An arginine projecting from a target helix was the landmark of this site, with two leucines and several glutamates of the starting binder gathered around it. The target was a type II toxin-antitoxin system RelE/ParE family toxin from Rhodobacterales, possibly one domain of it. The binder was a 65-residue minibinder with two helices and an acidic tail.

Target sequence: MRVFVGKAFRKWAGSEAISDEDLCAAAKEAFDGNVEADLGGYLFKKRIARTGGGKSGGFRTIIGFRKKKSDRIFFLYGFPKSSRSNITRREKDALSVNAKALIEADDSQIDALKAKGTIAELECKA

Starting binder: QERENRRDFLEWNLEVAKEFAAMGNPDEYREAIRLIRELLEELDEGREEEEDEEVEDEEEEEEEQ

Predicted complex (target, then binder):
Amino acid sequence: MRVFVGKAFRKWAGSEAISDEDLCAAAKEAFDGNVEADLGGYLFKKRIARTGGGKSGGFRTIIGFRKKKSDRIFFLYGFPKSSRSNITRREKDALSVNAKALIEADDSQIDALKAKGTIAELECKA
Amino acid sequence: QERENRRDFLEWNLEVAKEFAAMGNPDEYREAIRLIRELLEELDEGREEEEDEEVEDEEEEEEEQ
């Protein structure tokens, strides 16, 4: 399992004090099939519980991955549960194109994106 | 804050599409680029998003507990 975060997502997660360990745990759950919704287009809604409390102020993330066909999981977008219930259709359509591209990219394309800082790879425990 | 996060997301999404267009087949990403630019323009104008009726709200039943 390889876990990646988008540049904007990582900035948002840092501002919400969501740790890399929190993201790794959520990614493992998703890889095992535990997601909140399948949005189509390789996009899934995954929730992250707020540390130290219940789930009343939790976060929603949109992840990109392809079951059984790839070992890559991408955190693409995140928002507090209180601010949005879902992404819009136009947002989903555009994001699906990029999710598919990321999932299907060559290792050299992934390395180029990492070198530019467009995505970062998390070091998750196996 | 939420508007700023959404703007950062849309700008990042545009960056990704442009990078893949440059590395591969530009035609495959042209529509996505146009769509994201349209969304950014609407956000900058202070407009509410269009109605988001097409994305299903599939709820996790366990969340209510």
């Amino acid at each position: 399992m390889r876990v990646f975060v988008g540049k904007a997502f990582r900035k948002w997660a840092g501002s919400e004090a969501i740790s890399d360990e929190d993201l790794c745990a959520a990614a493992k759950e998703a890889f095992d099939g535990n997601v909140e919704a399948d949005l189509g287009g390789y996009l899934f809604k995954k929730r992250i519980a707020r540390t130290g409390g219940g789930k009343s102020g939790g976060f929603r993330t949109i992840i990109g991955f392809r079951k059984k066909k790839s070992d890559r999981i991408f955190f693409l977008y995140g928002f507090p549960k209180s601010s949005r219930s879902n992404i819009t259709r136009r947002e989903k359509d555009a994001l699906s194109v990029n999710a598919k591209a990321l999932i299907e990219a060559d290792d050299s394309q992934i390395d180029a994106l990492k070198a530019k800082g467009t995505i970062a790879e998390l070091e998750c425990k196996a | 804050q939420e508007r700023e996060n959404r703007r950062d997301f849309l700008e990042w999404n545009l960056e990704v599409a442009k990078e893949f267009a440059a590395m591969g087949n530009p035609d495959e990403y042209r529509e996505a680029i146009r769509l994201i630019r349209e969304l950014l323009e609407e956000l900058d104008e202070g407009r509410e998003e269009e109605e988001d009726e097409e994305v299903e709200d599939e709820e996790e039943e366990e969340e209510e507990q």

All structures were computed, and the effect of each set of mutations was inferred from how a prediction model rated the interface, not from measurement. Mutations always refer to the binder.

## Design 1: N13H, M23N, V55T

In the first helix, N13 lay against target L95 and hydrogen-bonded to N98, while M23 rested on target Q109 and L113. In the tail, V55 met target N86. Together, N13H, M23N and V55T were predicted to leave binding about the same, so the start remained the running best. H13 added a hydrogen bond to the target's L76 backbone, but N23 and T55 only grazed the surface and the binder shifted. Gains and losses may have cancelled.

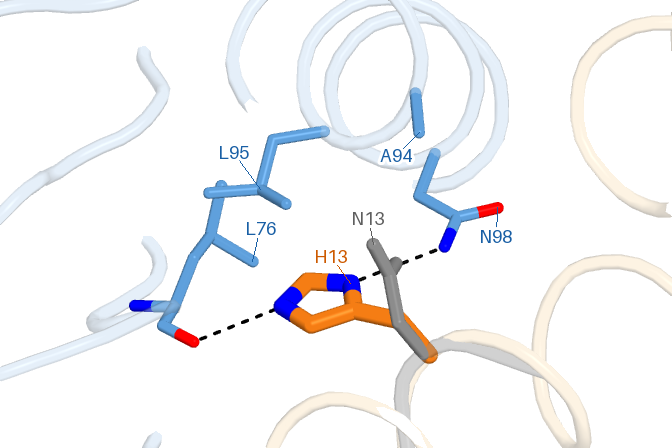
N13H beside target L76, A94, L95 and N98, with the old side chain gray, the new one orange and target residues blue. Dashes in these pictures mark polar contacts in a single prediction; the text counts only contacts that most of the models share.

## Design 2: E51S, E53R, E54P

These mutations removed three tail glutamates. Only E54 had a steady partner, forming a salt bridge with target R89. The set was predicted to improve binding and became the running best. R53 made a backbone-to-backbone hydrogen bond with target R89, P54 brushed target S85 through T88, and binder D52 gained hydrogen bonds to target T88 and R90. Proline restricts the backbone and may have helped settle the tail, though its effect was not isolated.

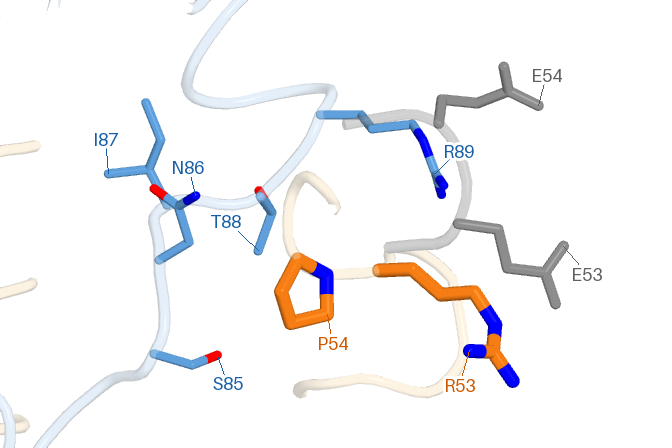
E54P and E53R near target S85 through R89, with the old binder laid onto the new pose.

## Design 3: N13Y, P54H, V55N

N13 still contacted target L95 and N98, P54 skimmed the target loop, and V55 used its backbone to hydrogen-bond to target N86 and I87. Replacing all three was expected to hurt, and the mutations were dropped. Neither H54 nor N55 held a steady contact, Y13 lacked the side-chain bond to target N98, and the pose moved. Release of this stretch of tail was one plausible cause.

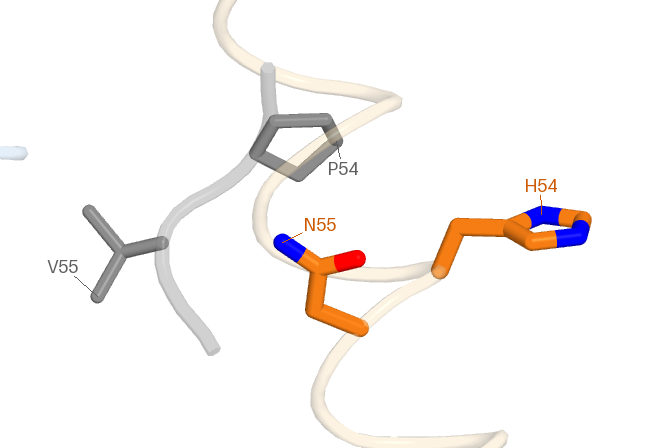
V55N and P54H, with the old binder laid onto the new pose and no target residue near enough to draw.

## Design 4: D8P, F20V, E60R

D8 formed a salt bridge with target K11, and F20 nestled among target A101, L102, A105 and L113. E60 had no regular partner. The new design was predicted to diminish binding and was set aside. V20 reached only target A101, P8 lost the salt bridge, and R60 remained free. Poorer coverage of the hydrophobic patch could explain this, as could the lost charge pair or a proline within a helix.

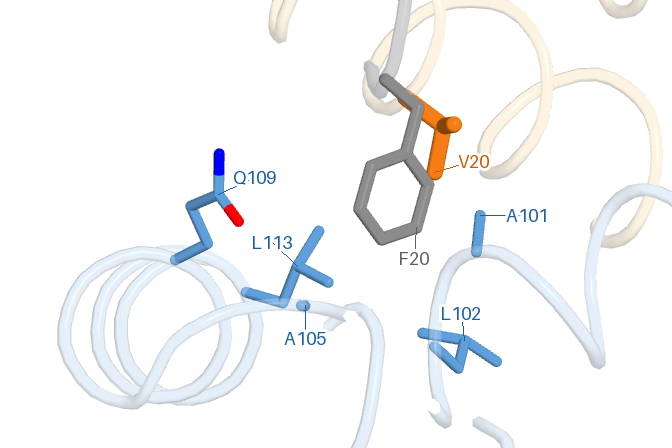
F20V with target A101, L102, A105, Q109 and L113.

## Design 5: N5L, L39W, D57E

N5 touched target W12 and hydrogen-bonded to the G78 backbone, while binder L39 lay on target R90 and E91. D57 contacted target A37, L39, K45 and N86. These mutations were predicted to impair binding severely and were discarded. L5 could not make the side-chain hydrogen bond, W39 leaned on target R90 and A94, and E57 lost all steady contact. Keeping the charge at position 57 was apparently not enough to keep its salt bridge.

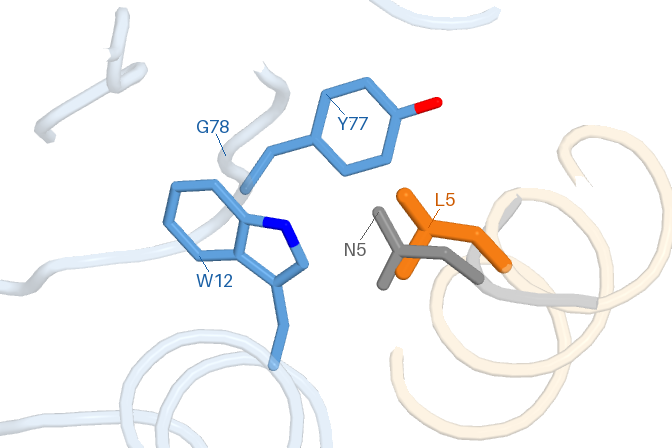
N5L with target W12, Y77 and G78.

## Design 6: E2A, E19R, M23F

E2 touched target P80 and S83, near the like charge of target E16. E19 contacted target L113 and T118, and M23 met target Q109 and L113. Little change in binding was predicted, and design 2 stayed the running best. R19 preserved the hydrogen bond to target T118 but approached the positive K116. F23 traded target L113 for A112, and A2 retained only a glancing contact. These exchanges seemed roughly even.

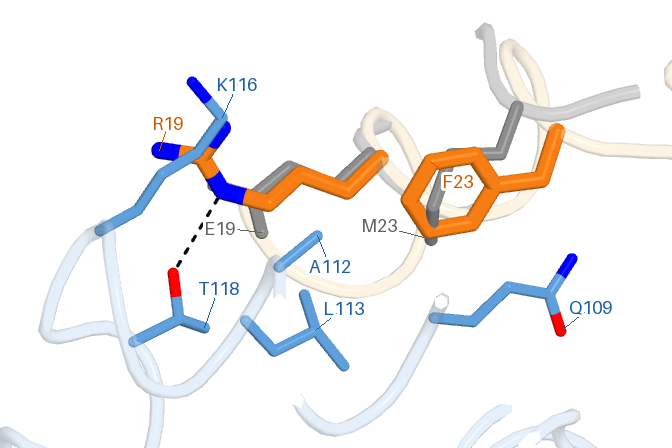
E19R and M23F with target Q109, A112, L113, K116 and T118.

## Design 7: F20Q, A32Y, R53W

F20 covered the hydrophobic patch, A32 sat against target V97, and R53 paired backbones with target R89. This combination was expected to hurt badly and was not kept. In a shifted pose, Q20 touched only target A101, Y32 stayed on target V97, and W53 exchanged the backbone bond for packing on target L39, N86, I87 and K92. Polar glutamine probably suited the patch poorly, although the two bulky additions may also have contributed.

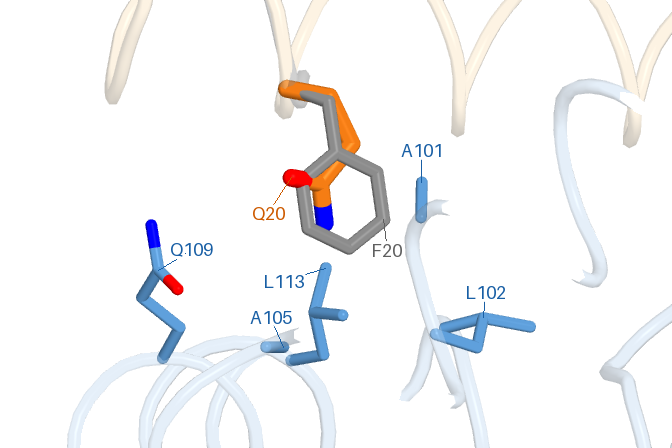
F20Q with target A101, L102, A105, Q109 and L113.

## Design 8: E2A, K18Q, E19R

E2A and E19R returned, again replacing residues beside target S83 and T118 respectively. With them came K18Q, at a position without steady target contact. Binding was predicted to hold about level, leaving the running best in place. A2 and R19 behaved as in design 6, and Q18 found no partner, which suggested that position 18 contributed little to the interface.

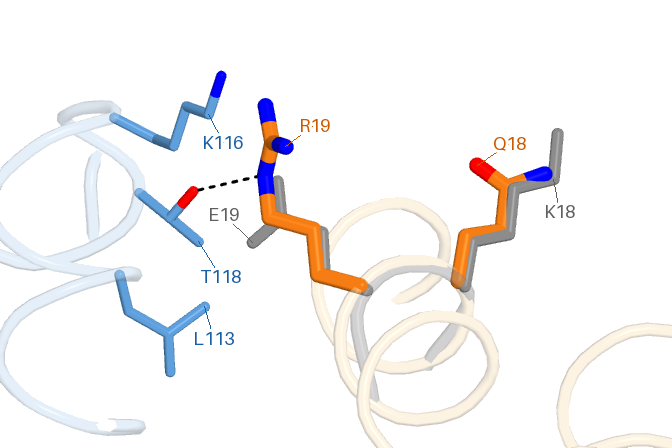
E19R and K18Q with target L113, K116 and T118.

## Design 9: N13M, E19R, E49D

Before mutation, N13 contacted target L95 and N98, E19 lay on target L113 and T118, and E49 had no lasting contact. The trio was predicted to boost binding and was carried forward. M13 packed against target A94 and L95 while retaining its backbone bond to N98, and D49 formed a salt bridge with target R90. Since E19R had appeared twice without a net gain, the new packing or the new salt bridge seemed the likelier source.

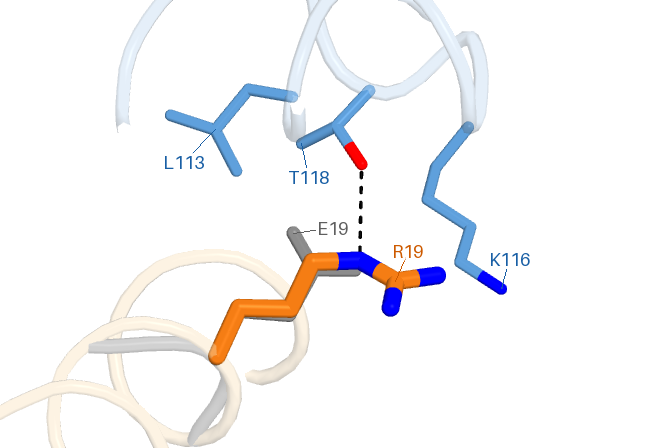
E19R with target L113, K116 and T118.

## Design 10: F9R, F20D, E59Q

F9 lay against target Y77 and L95, F20 occupied its patch, and E59 formed salt bridges with target K45 and R60. The replacements were predicted to diminish binding sharply, so design 9 remained the running best. R9 hydrogen-bonded to the target's G78 backbone but left L95, D20 reached only target A101, and Q59 disengaged. Placing charges at two hydrophobic contacts while removing one from a basic patch offered several possible causes.

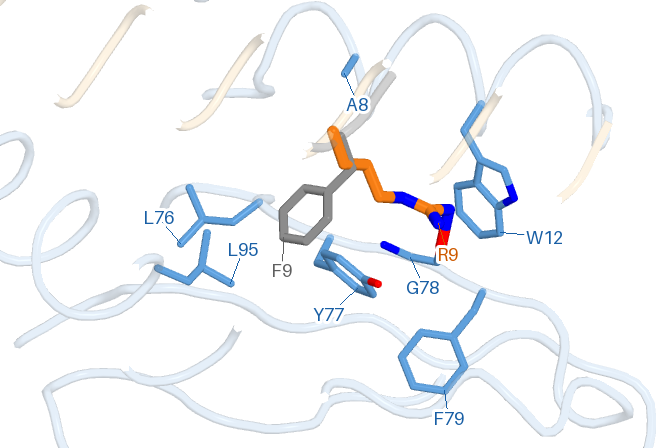
F9R with target A8, W12, L76, Y77, G78, F79 and L95.

## Design 11: E11L, I36A, E61D

Of the three residues replaced, only I36 consistently touched the target, at A94. The mutations were expected to help, and this design became the running best. None of the new side chains made steady contact, but binder A32 and L35 now both reached target A94. A smaller residue at position 36 may have let the second helix settle, though the contacts did not clearly explain the gain.

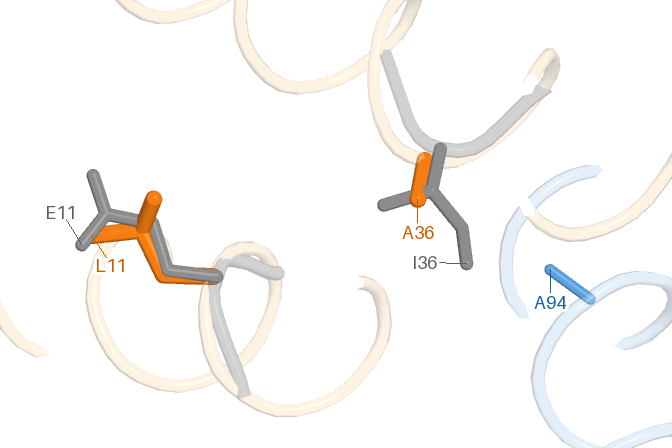
I36A and E11L with target A94.

## Design 12: A32V, L35F, E42Y

Along the second helix, A32 touched target A94 and V97, L35 touched target R90 and A94, and E42 paired with the charge of target R90. Enlarging all three was predicted to impair binding, and none was retained. V32 and F35 kept the same partners, but Y42 made no steady contact, and target R90 also lost its packing with binder L39 and its salt bridge with binder D52. A thinner network around that arginine was a likely reason.

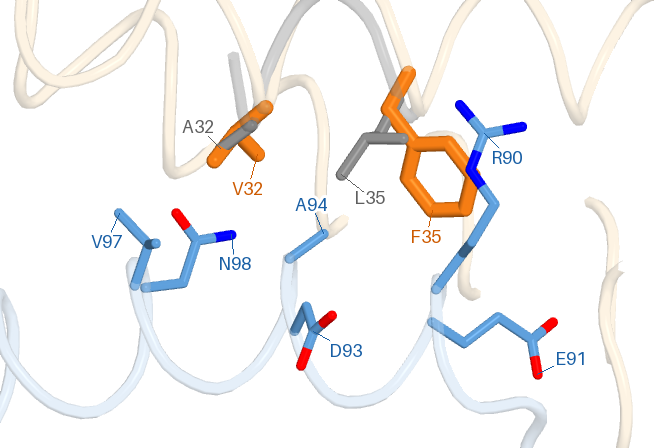
L35F and A32V with target R90, E91, D93, A94, V97 and N98.

## Design 13: E2S, A32V, R53S

E2 now hydrogen-bonded to target Y77, A32 faced target A94 and V97, and R53 held the backbone of target R89. Binding was predicted to diminish, and the running best stood. S53 and V32 preserved their contacts, whereas S2 lost the hydrogen bond and binder D49 lost its salt bridge to target R90. Those losses may have mattered, as may valine's weaker preference for helices.

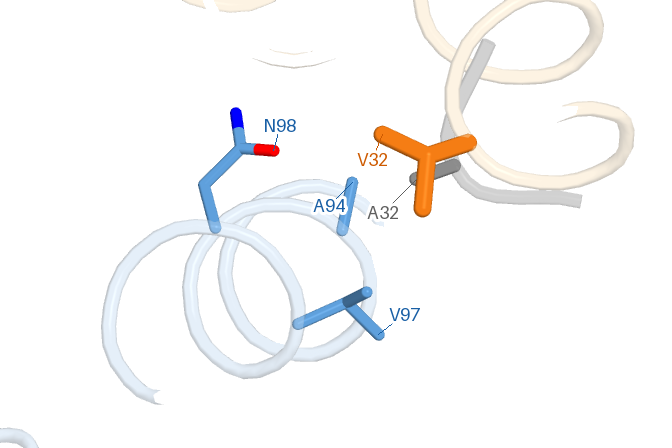
A32V with target A94, V97 and N98.

## Design 14: E2H, M13F, R19E

E2 contacted target Y77 and S83, M13 rested on target A94 and L95, and R19 lay along target L113, K116 and T118. This set was expected to hurt greatly and was left behind. E19 gained a salt bridge with target K116 but lost T118, and H2 lost the bond to target Y77. F13 reached target Y77, while binder F9 lost target L95, suggesting that the new ring displaced its neighbour. The same loss had accompanied tyrosine at position 13.

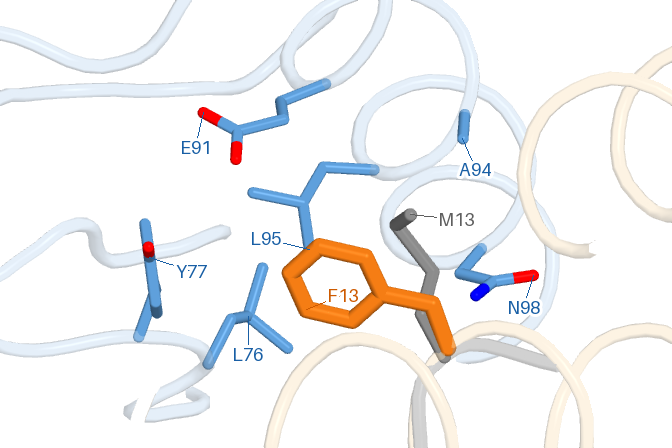
M13F with target L76, Y77, E91, A94, L95 and N98.

## Design 15: E2A, L35I, E59D

E2 bonded to target Y77, L35 met target R90 and A94, and E59 bridged target K45 and R60. The mutations were expected neither to help nor to hurt appreciably, so design 11 remained the running best. A2 gave up its hydrogen bond, I35 kept both partners, and D59 held both salt bridges while adding one to target R47. That basic patch appeared to accept either acid.

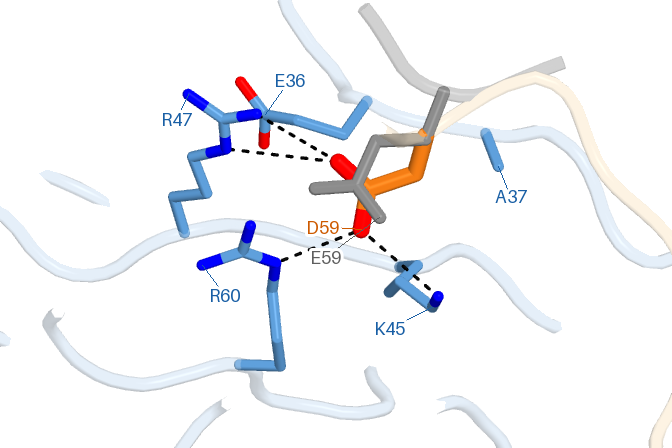
E59D with target E36, A37, K45, R47 and R60.

## Design 16: L39Q, E42D, E59L

Binder L39 lay across target R90 and E91, E42 paired with target R90, and E59 engaged the basic patch. Predicted to impair binding heavily, these mutations were not adopted. D42 kept its salt bridge and Q39 added a hydrogen bond to the target's E91 backbone, but L59 touched only target E36. Losing the acid at position 59 was a plausible cause, alongside a lost salt bridge between binder D49 and target R90.

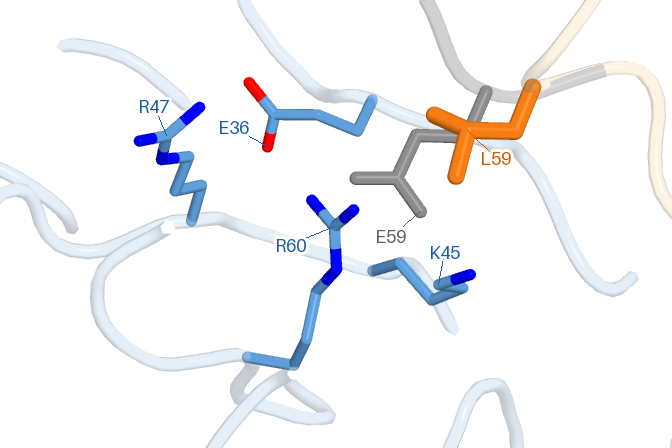
E59L with target E36, K45, R47 and R60.

## Design 17: E2Y, F9I, A32V

E2 contacted target Y77 and S83, F9 spanned target Y77 and L95, and A32 sat on target A94 and V97. The design was predicted to diminish binding greatly and was dropped. I9 touched target A8 and Y77 but no longer L95, Y2 packed on target S83 and R84 without the hydrogen bond, and V32 kept its partners. Isoleucine probably could not fill the ring's place, though the other mutations may have shared the cost.

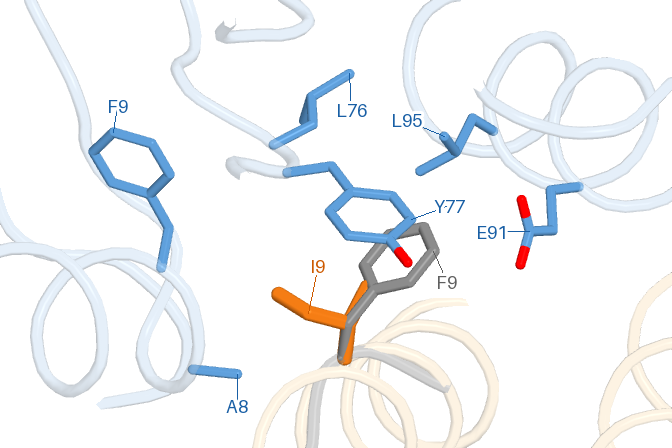
F9I with target A8, F9, L76, Y77, E91 and L95.

## What the predictions favored

Design 11 was the best overall and was predicted to improve binding greatly over the start. It carried E51S, E53R and E54P from design 2, N13M, E19R and E49D from design 9, and its own E11L, I36A and E61D.

Final binder: QERENRRDFLLWMLEVAKRFAAMGNPDEYREAIRLARELLEELDEGREDESDRPVEDEEEDEEEQ

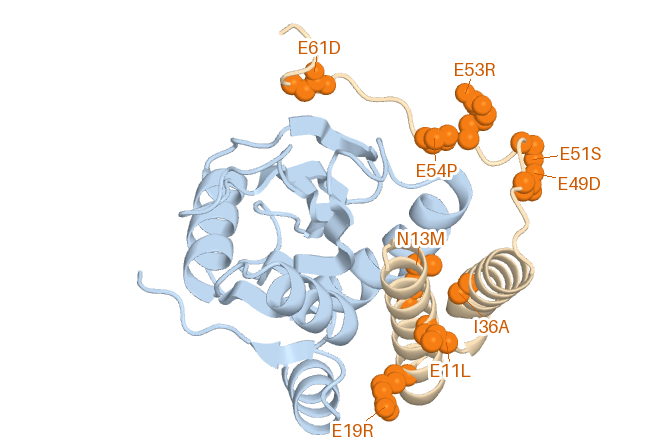
The final complex, with the target pale blue, the binder pale orange and side chains that differ from the start as orange spheres.

Because mutations came in threes, preferences at single positions remained inferences. On the binder's first helix, the predictions favored phenylalanine at 9 against target Y77 and L95, flexible methionine at 13, and phenylalanine at 20 on the patch around target L102. Binder W12 also packed broadly but was never varied. On the second helix, they favored alanine at 32 and 36, with aliphatic residues at 35 and 39 beside target R90. Binder acids at 38, 42, 49 and 52 surrounded that arginine.

The favored tail paired its backbone with the target at binder positions 53 and 55, with proline between them, and offered aspartate at 57 and either acid at 59 to the basic patch around target K45. The changes to avoid, going by the designs that fared worse, were replacing binder F9 or F20, placing phenylalanine or tyrosine at 13, enlarging 32, and removing the charge at 42 or 59.